Fitting a nanobody to a Bacillus response regulator

A phenylalanine on a helix, accompanied by two isoleucines and a valine, marked the hydrophobic edge of a site on a response regulator transcription factor from an unclassified Bacillus. The site continued across a short strand and neighbouring loops to another helix of mixed polar and nonpolar character.

The target sequence was: MSKILLVDDEERMLQLLKLYLHPHGFHCYSVNSGTKAIQYLKKHAVEPVLMDVMMPEKNGWETVKEIRTFSNVPIVMLTARDQFPDIISSVENGANGHLTKPINEEQLLFHIENLIEDGHNICQMNYI

The starting nanobody was: QVQLVESGGGLVQAGDSLRLACAASGITGSIIIMGWFRQAPGKEREYIARISRSGRSIYYADSVKGRYTISRDNAKNTAYLQMNSLKPEDTANYYCAASNFFGIHIPEELFQYWGQGTQVTVSS

Folding the sequences together gives this model.
Amino acid sequence: MSKILLVDDEERMLQLLKLYLHPHGFHCYSVNSGTKAIQYLKKHAVEPVLMDVMMPEKNGWETVKEIRTFSNVPIVMLTARDQFPDIISSVENGANGHLTKPINEEQLLFHIENLIEDGHNICQMNYI
Amino acid sequence: QVQLVESGGGLVQAGDSLRLACAASGITGSIIIMGWFRQAPGKEREYIARISRSGRSIYYADSVKGRYTISRDNAKNTAYLQMNSLKPEDTANYYCAASNFFGIHIPEELFQYWGQGTQVTVSS
Repeated sequence: MSKILLVDDEERMLQLLKLYLHPHGFHCYSVNSGTKAIQYLKKHAVEPVLMDVMMPEKNGWETVKEIRTFSNVPIVMLTARDQFPDIISSVENGANGHLTKPINEEQLLFHIENLIEDGHNICQMNYI
Repeated sequence: QVQLVESGGGLVQAGDSLRLACAASGITGSIIIMGWFRQAPGKEREYIARISRSGRSIYYADSVKGRYTISRDNAKNTAYLQMNSLKPEDTANYYCAASNFFGIHIPEELFQYWGQGTQVTVSS
């Protein structure tokens, strides 16, 4: 069973993500800082990571950049911003996806499905 | 880094089929999207197809929909473009491209790796 790592300093966001993912059979682990995410990833396999951008001390961009020094784990950034320069920042820092808050459950599941190699075919979305 | 090498181009007649391959090498485990672009002489580059790593997200441009099929073999780190019912208008240099980034609309600027291109010429 794939384990998803949730990284967000806001407990309500962690609860929302778990609410979205639990009915689809995902096993979620959550941490409330980038430092804890890095520590966790050095010891445990997950697929993928959902990473909030705005965190105190070490933001999501800094955290992703550091993770890329030792891991290719799929990472989706969660952010309030979806302008093209913000998406470019996600790519430049090594993220594999970008979701705009408020988080849409169906788009979240679709991103996860397309990021994991033996993906869970739990939710499909038609895109043009 | 990642390197992409296209193969399978050539000269064919209208109505023929052709299969392009794009082999990826290097640090390929993070590639999420592989796609195909083409550029005819004097025209802007056209985004014609893409496929996600899972195979669940596929796009075709209207100009090729129904005639072209994209697929990928992750074990070989290779994407394929099957081109059927070729027309002289399909004559172009065909480029493979890849990104470590998934999105519903991934514009050309977000493709991080590019092949050198393979020429397809369709005579009437």

Residues are numbered sequentially along each chain, without an antibody numbering scheme. All structures and outcomes were computed, not measured, with each design judged at its predicted interface. Every mutant was built on the current lead, initially the starting nanobody, and compared with it.

The first mutant combined Ile32Tyr, Arg53Lys and His105Tyr. Ile32 in CDR1 had rested on target Leu115, Arg53 in CDR2 had hydrogen-bonded to that leucine's backbone and touched target Glu117, and His105 in CDR3 had made only marginal contact. In this binder, the edits were predicted to boost binding, and all were carried forward. Tyr32 lay against target Asn96 and Leu115 and bonded to the latter's backbone, Lys53 formed a salt bridge with Glu117, and Tyr105 found no steady partner. Tyrosine's broad ring and hydroxyl plausibly helped at 32, although the contributions could not be separated.

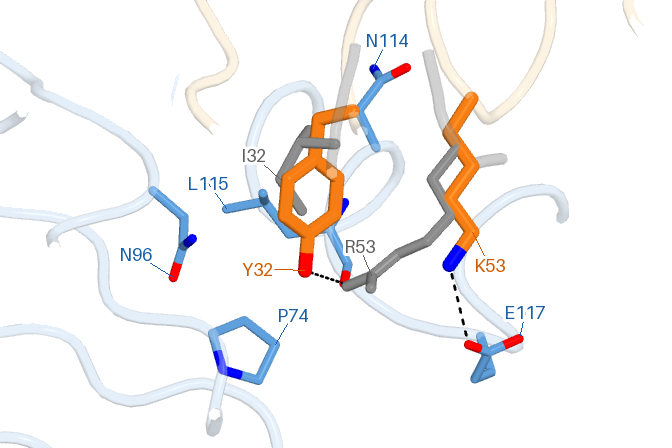
Arg53Lys and Ile32Tyr near target Asn96, Leu115 and Glu117, with old side chains gray, new ones orange and target residues blue. Each close-up shows one of several predicted models, with close polar atoms joined by dashes; the text counts only contacts that most of the models share.

Arg56Thr, Phe101Ile and Gln112Leu came next. Arg56 had paired with target Glu113, Gln112 had touched target Val91, and Phe101 had lain against target Ile87, Val91, Asn96, Gly97 and His98. Against the target, these edits made for a far worse predicted binder. No reliable pose emerged. Isoleucine may have been unable to cover the surface beneath the flat ring, but the other edits could share the blame.

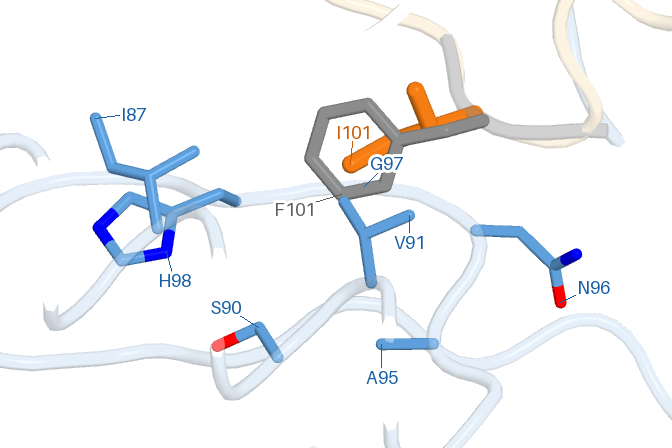
Phe101Ile beside target Ile87, Val91 and His98.

Gly29Val and Ser54Gly altered a glycine that grazed target Asn72 and a serine hydrogen-bonded to target Asn114. When the pair was evaluated for binding, the computed verdict was strongly unfavorable. The model could not place the binder with confidence. Adding a branched residue to one loop and a flexible glycine to another may have disturbed their shapes.

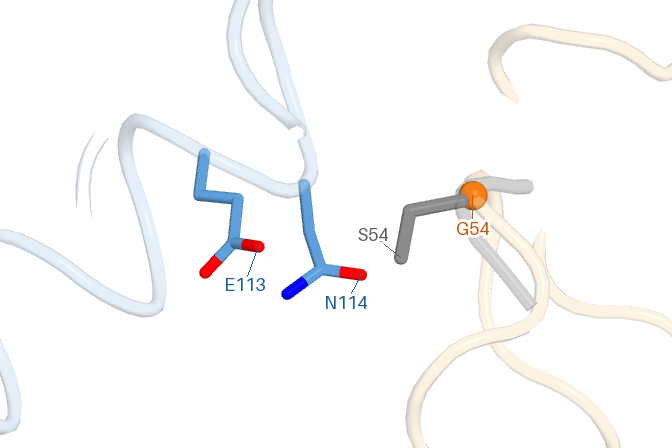
Ser54Gly near target Glu113 and Asn114, with the mutant laid onto the current lead's pose.

Tyr32Gln was paired with Phe102Leu. Tyr32 had spanned target Asn96 and Leu115, while Phe102 had bonded backbone to backbone with Asn96 and set its ring against target Phe110, His111 and Asn114. This variant was expected to lose much of its affinity. Gln32 touched only Leu115, without the hydrogen bond. Leu102 kept its backbone bond but traded His111 for Leu115, suggesting that smaller, nonaromatic side chains fitted these surfaces less well.

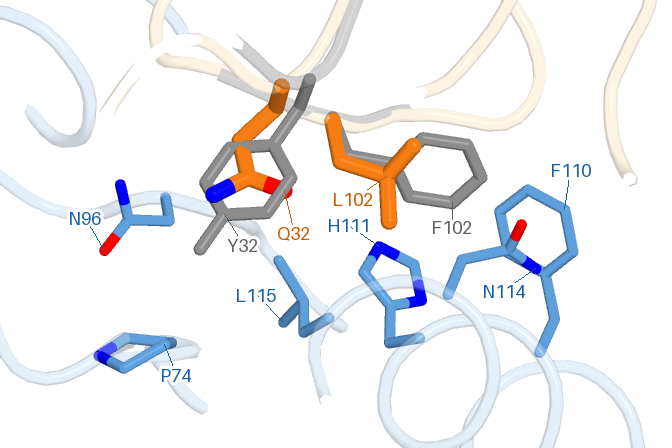
Phe102Leu and Tyr32Gln near target Asn96, Phe110, His111 and Leu115.

Gly29Asn and Tyr32Arg replaced the glycine near target Asn72 and the tyrosine bonded to target Leu115. They left the modelled hold on the target far looser. Asn29 had no lasting contact, and Arg32 touched target Asn96 and Leu115 without the hydrogen bond. Binder Lys53 lost its salt bridge too, though these changes did not clearly explain so large a drop.

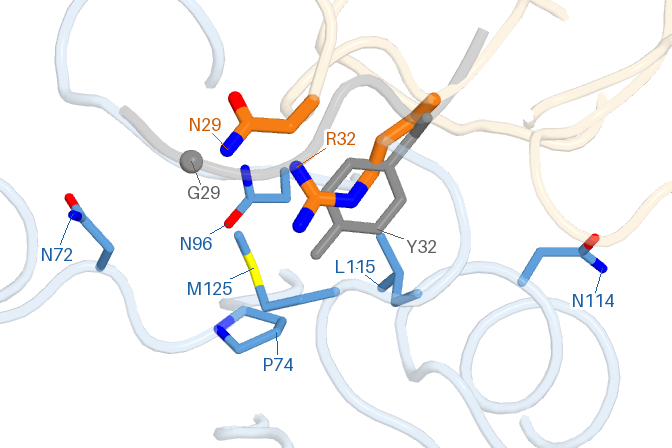
Tyr32Arg and Gly29Asn near target Asn72, Asn96 and Leu115.

Gly29Asp and Pro107Leu changed the same glycine and a CDR3 proline resting on target Phe84. In this binder, the pair improved predicted binding, and the mutant became the current lead. Asp29 made no steady contact, Leu107 stayed on Phe84, and binder Tyr105 now reached target Ile87. Replacing the rigid proline may have let the loop settle onto the hydrophobic helix. The gain came despite the loss of binder Tyr32's hydrogen bond and Lys53's salt bridge.

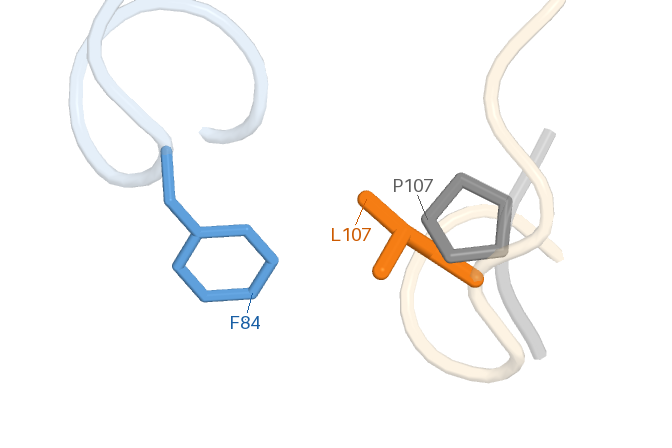
Pro107Leu beside target Phe84.

Another mutant carried Tyr32Pro, Phe101Tyr and Leu110Ser. Tyr32 had touched target Asn96 and Leu115, Phe101 had covered the patch from target Ile87 to His98, and binder Leu110 had skimmed the hydrophobic helix. The result was a far worse predicted binder, with no dependable pose. Proline could have bent CDR1, and the new hydroxyls may have suited nonpolar surroundings poorly.

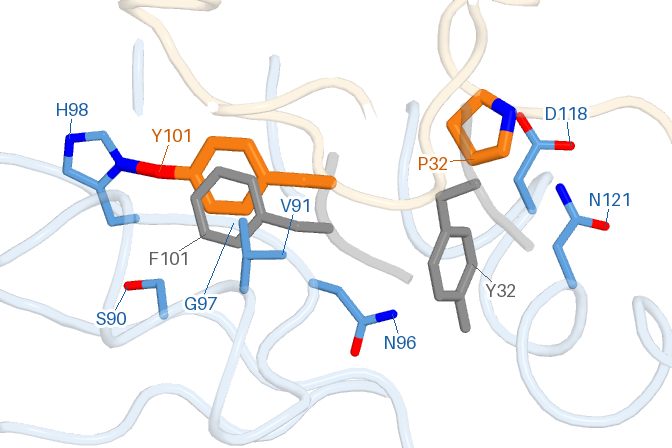
Phe101Tyr and Tyr32Pro with target Val91, Asn96 and His98.

Tyr32Val, Phe101Val and Phe102Tyr together altered the aromatic residues that surrounded target Asn96. The computed assessment of their effect on binding was strongly unfavorable. Again the binder's position was unresolved. The short valines probably gave up much of the surface covered by the rings, obscuring any separate effect of Tyr102.

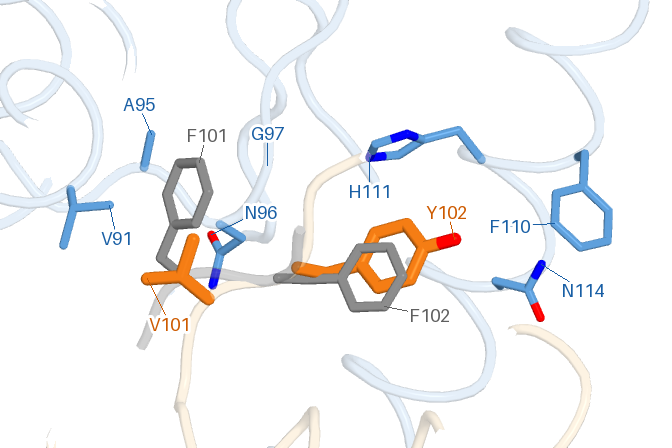
Phe102Tyr and Phe101Val near target Val91, Asn96 and Phe110.

Phe102Tyr was then combined with Gln112Asp, changing the ring against target Phe110, His111 and Asn114 and the glutamine on target Val91. This variant was predicted to lose considerable affinity. Tyr102 retained its backbone bond but no longer touched target Phe110, and Asp112 fell out of contact. The hydroxyl may have been awkward to accommodate, and a short, charged aspartate was an unlikely partner for valine.

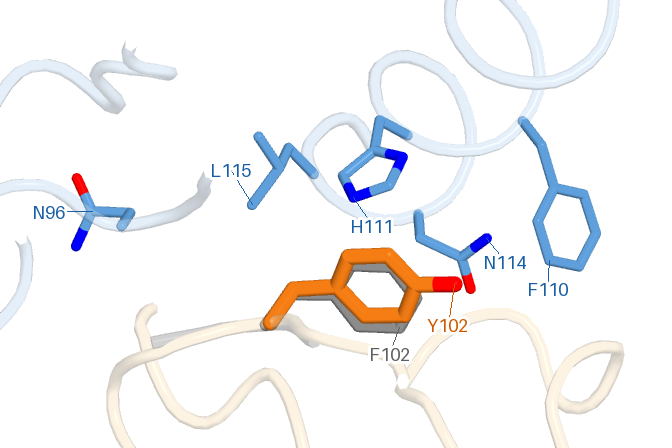
Phe102Tyr beside target Phe110, His111 and Asn114.

Ser54Gln and Phe102Gln replaced two residues that met at target Asn114, one through a hydrogen bond and the other through its ring. They left the predicted grip far weaker, and no trustworthy pose was found. Glutamine may have been too long at 54, too polar at 102, or both.

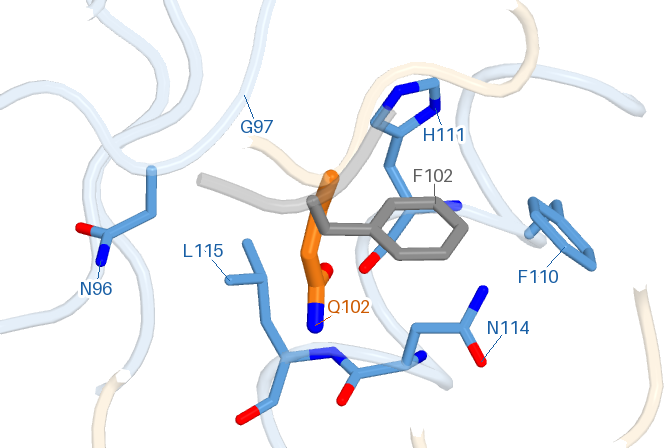
Phe102Gln among target Asn96, Phe110, His111 and Asn114.

Tyr32Ser and Phe102Tyr changed the rings lying against target Leu115 and target Phe110, respectively. In this binder, they sharply reduced computed binding. Ser32 only brushed target Asn114 and Leu115. Tyr102 kept the same partners as phenylalanine, while binder Phe101 shifted away from target Ile87. Lost coverage at 32 was a plausible cause, although Tyr102 could not be cleared.

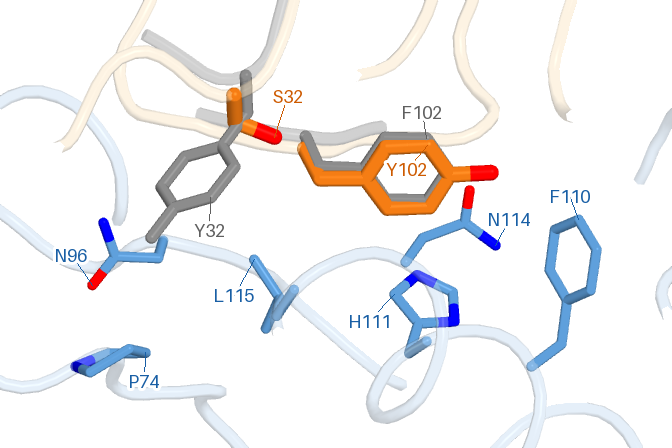
Phe102Tyr and Tyr32Ser near target Asn96, Phe110 and Leu115.

Ser30Arg and Asn100Arg lengthened a CDR1 serine that hardly reached target Asn72 and a CDR3 asparagine whose backbone bonded to target Asn96. Against the target, they made for a better predicted binder, and both joined the current lead. Arg30 formed a salt bridge with target Glu47, bonded to the backbone of Asn72 and lay along Asn72 and Pro74. Arg100 simply kept the backbone bond. Binder Tyr32 regained its hydrogen bond, while Arg56 lost its salt bridge. The long, charged reach of Arg30 was the likelier source of the gain, though it was never tested alone.

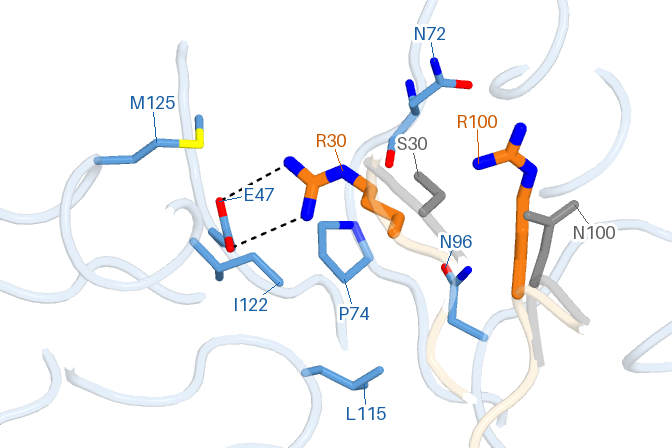
Ser30Arg and Asn100Arg near target Glu47, Asn72, Pro74 and Asn96.

Tyr32Arg returned alongside Leu107Met, replacing the tyrosine on target Asn96 and Leu115 and the leucine on target Phe84. Their calculated effect on binding was unfavorable. Arg32 reproduced the tyrosine's contacts, and Met107 extended to target Ile87 and Ile88, although binder Gln112 left target Val91. The contacts did not explain the decline; the greater flexibility of both new side chains may have carried a cost.

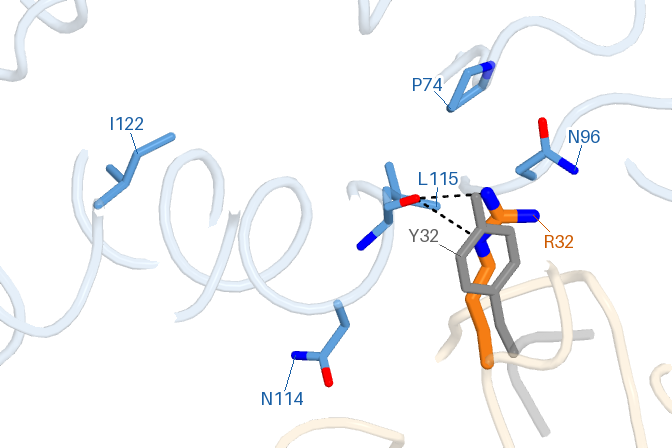
Tyr32Arg beside target Asn96 and Leu115.

Tyr32Leu, Lys53Arg and Ile104Asn changed that same tyrosine, a lysine only loosely near target Glu117, and an isoleucine without a stable partner. This variant was expected to lose affinity. Leu32 retained target Leu115 but gave up the hydrogen bond and target Asn96, and Asn104 remained unengaged. Arg53 bonded to the backbone of target Leu115 and Ile116, which apparently did not compensate.

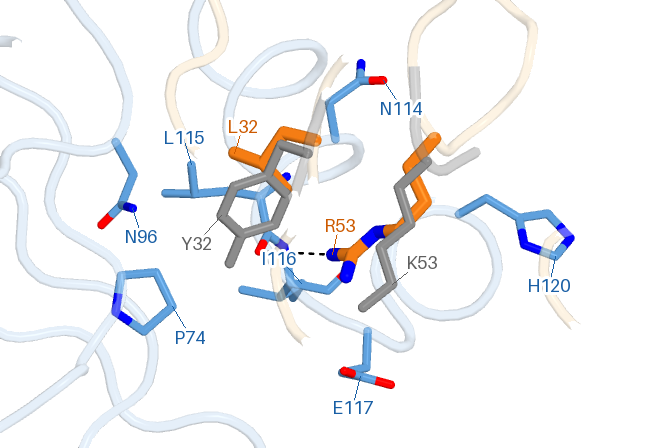
Tyr32Leu and Lys53Arg near target Asn96, Leu115 and Ile116.

Ser54Ala and Leu110Ile edited the serine bonded to target Asn114 and the binder leucine touching target Val91. They left the modelled hold about as it was, and the current lead was retained. Ile110 still met Val91. Ala54 lost the hydrogen bond, but binder Ser52 formed one with Asn114 and Arg56 paired again with target Glu113, so neighbours may have made up the difference.

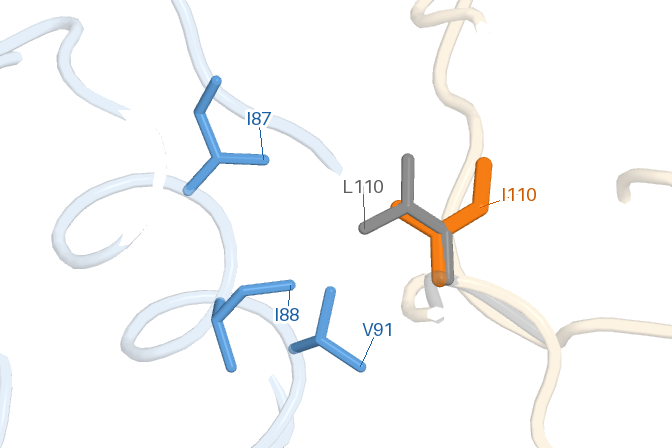
Leu110Ile beside target Ile87, Ile88 and Val91.

Tyr32Ile, Lys53Arg and Tyr105Asp replaced the tyrosine on target Asn96 and Leu115, the lysine near target Glu117, and the tyrosine on target Ile87. In this binder, they were predicted to reduce binding greatly. Ile32 touched only Leu115, Arg53 bonded to that residue's backbone, and Asp105 lost contact. Removing both rings and bringing a charge toward the hydrophobic helix probably outweighed the new hydrogen bonds in CDR2.

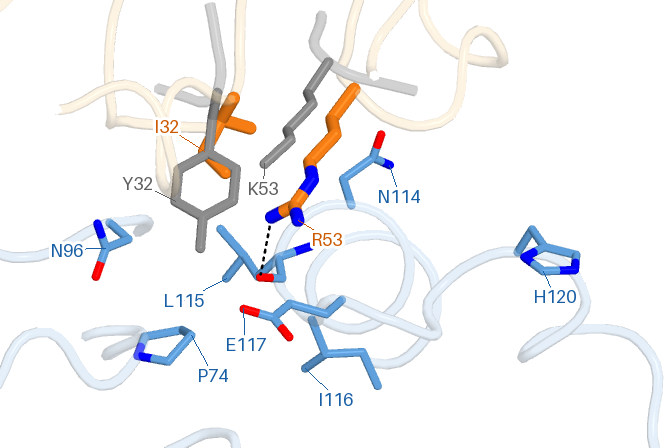
Tyr32Ile and Lys53Arg near target Asn96, Leu115 and Glu117.

The best design overall carried Gly29Asp, Ser30Arg, Ile32Tyr, Arg53Lys, Asn100Arg, His105Tyr and Pro107Leu. It was predicted to bind far better than the starting nanobody, with moderate confidence in the interface.

Its sequence was: QVQLVESGGGLVQAGDSLRLACAASGITDRIYIMGWFRQAPGKEREYIARISKSGRSIYYADSVKGRYTISRDNAKNTAYLQMNSLKPEDTANYYCAASRFFGIYILEELFQYWGQGTQVTVSS

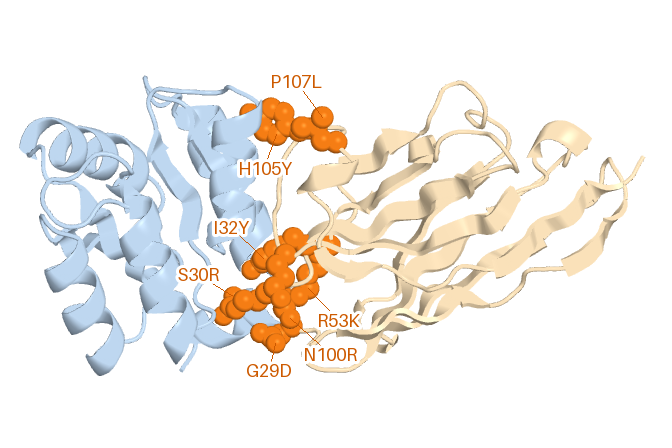
The final complex, with the target pale blue, the binder pale orange and side chains that differ from the start as orange spheres.

For this target, the predictions favored an aromatic centre: binder Phe101 on the patch from target Ile87 to His98, Phe102 against target Phe110, His111 and Asn114, and Tyr32 across target Asn96 and Leu115. The backbone at binder positions 100 and 102 anchored this centre to Asn96. At one edge, the models favored a long, positive side chain at binder position 30, facing target Glu47. Along the target's hydrophobic helix they favored binder Tyr105 and Leu107, with leucine or isoleucine at 110. A small residue sufficed at binder position 54, where serine or alanine served, and the CDR2 salt bridges came and went without tracking the outcome.

The predictions argued against replacing binder Tyr32, Phe101 or Phe102, even with tyrosine for phenylalanine, and against aspartate at binder positions 105 and 112, facing the hydrophobic helix. Because edits always came in groups, these preferences were inferred from combinations and remain uncertain for any single position.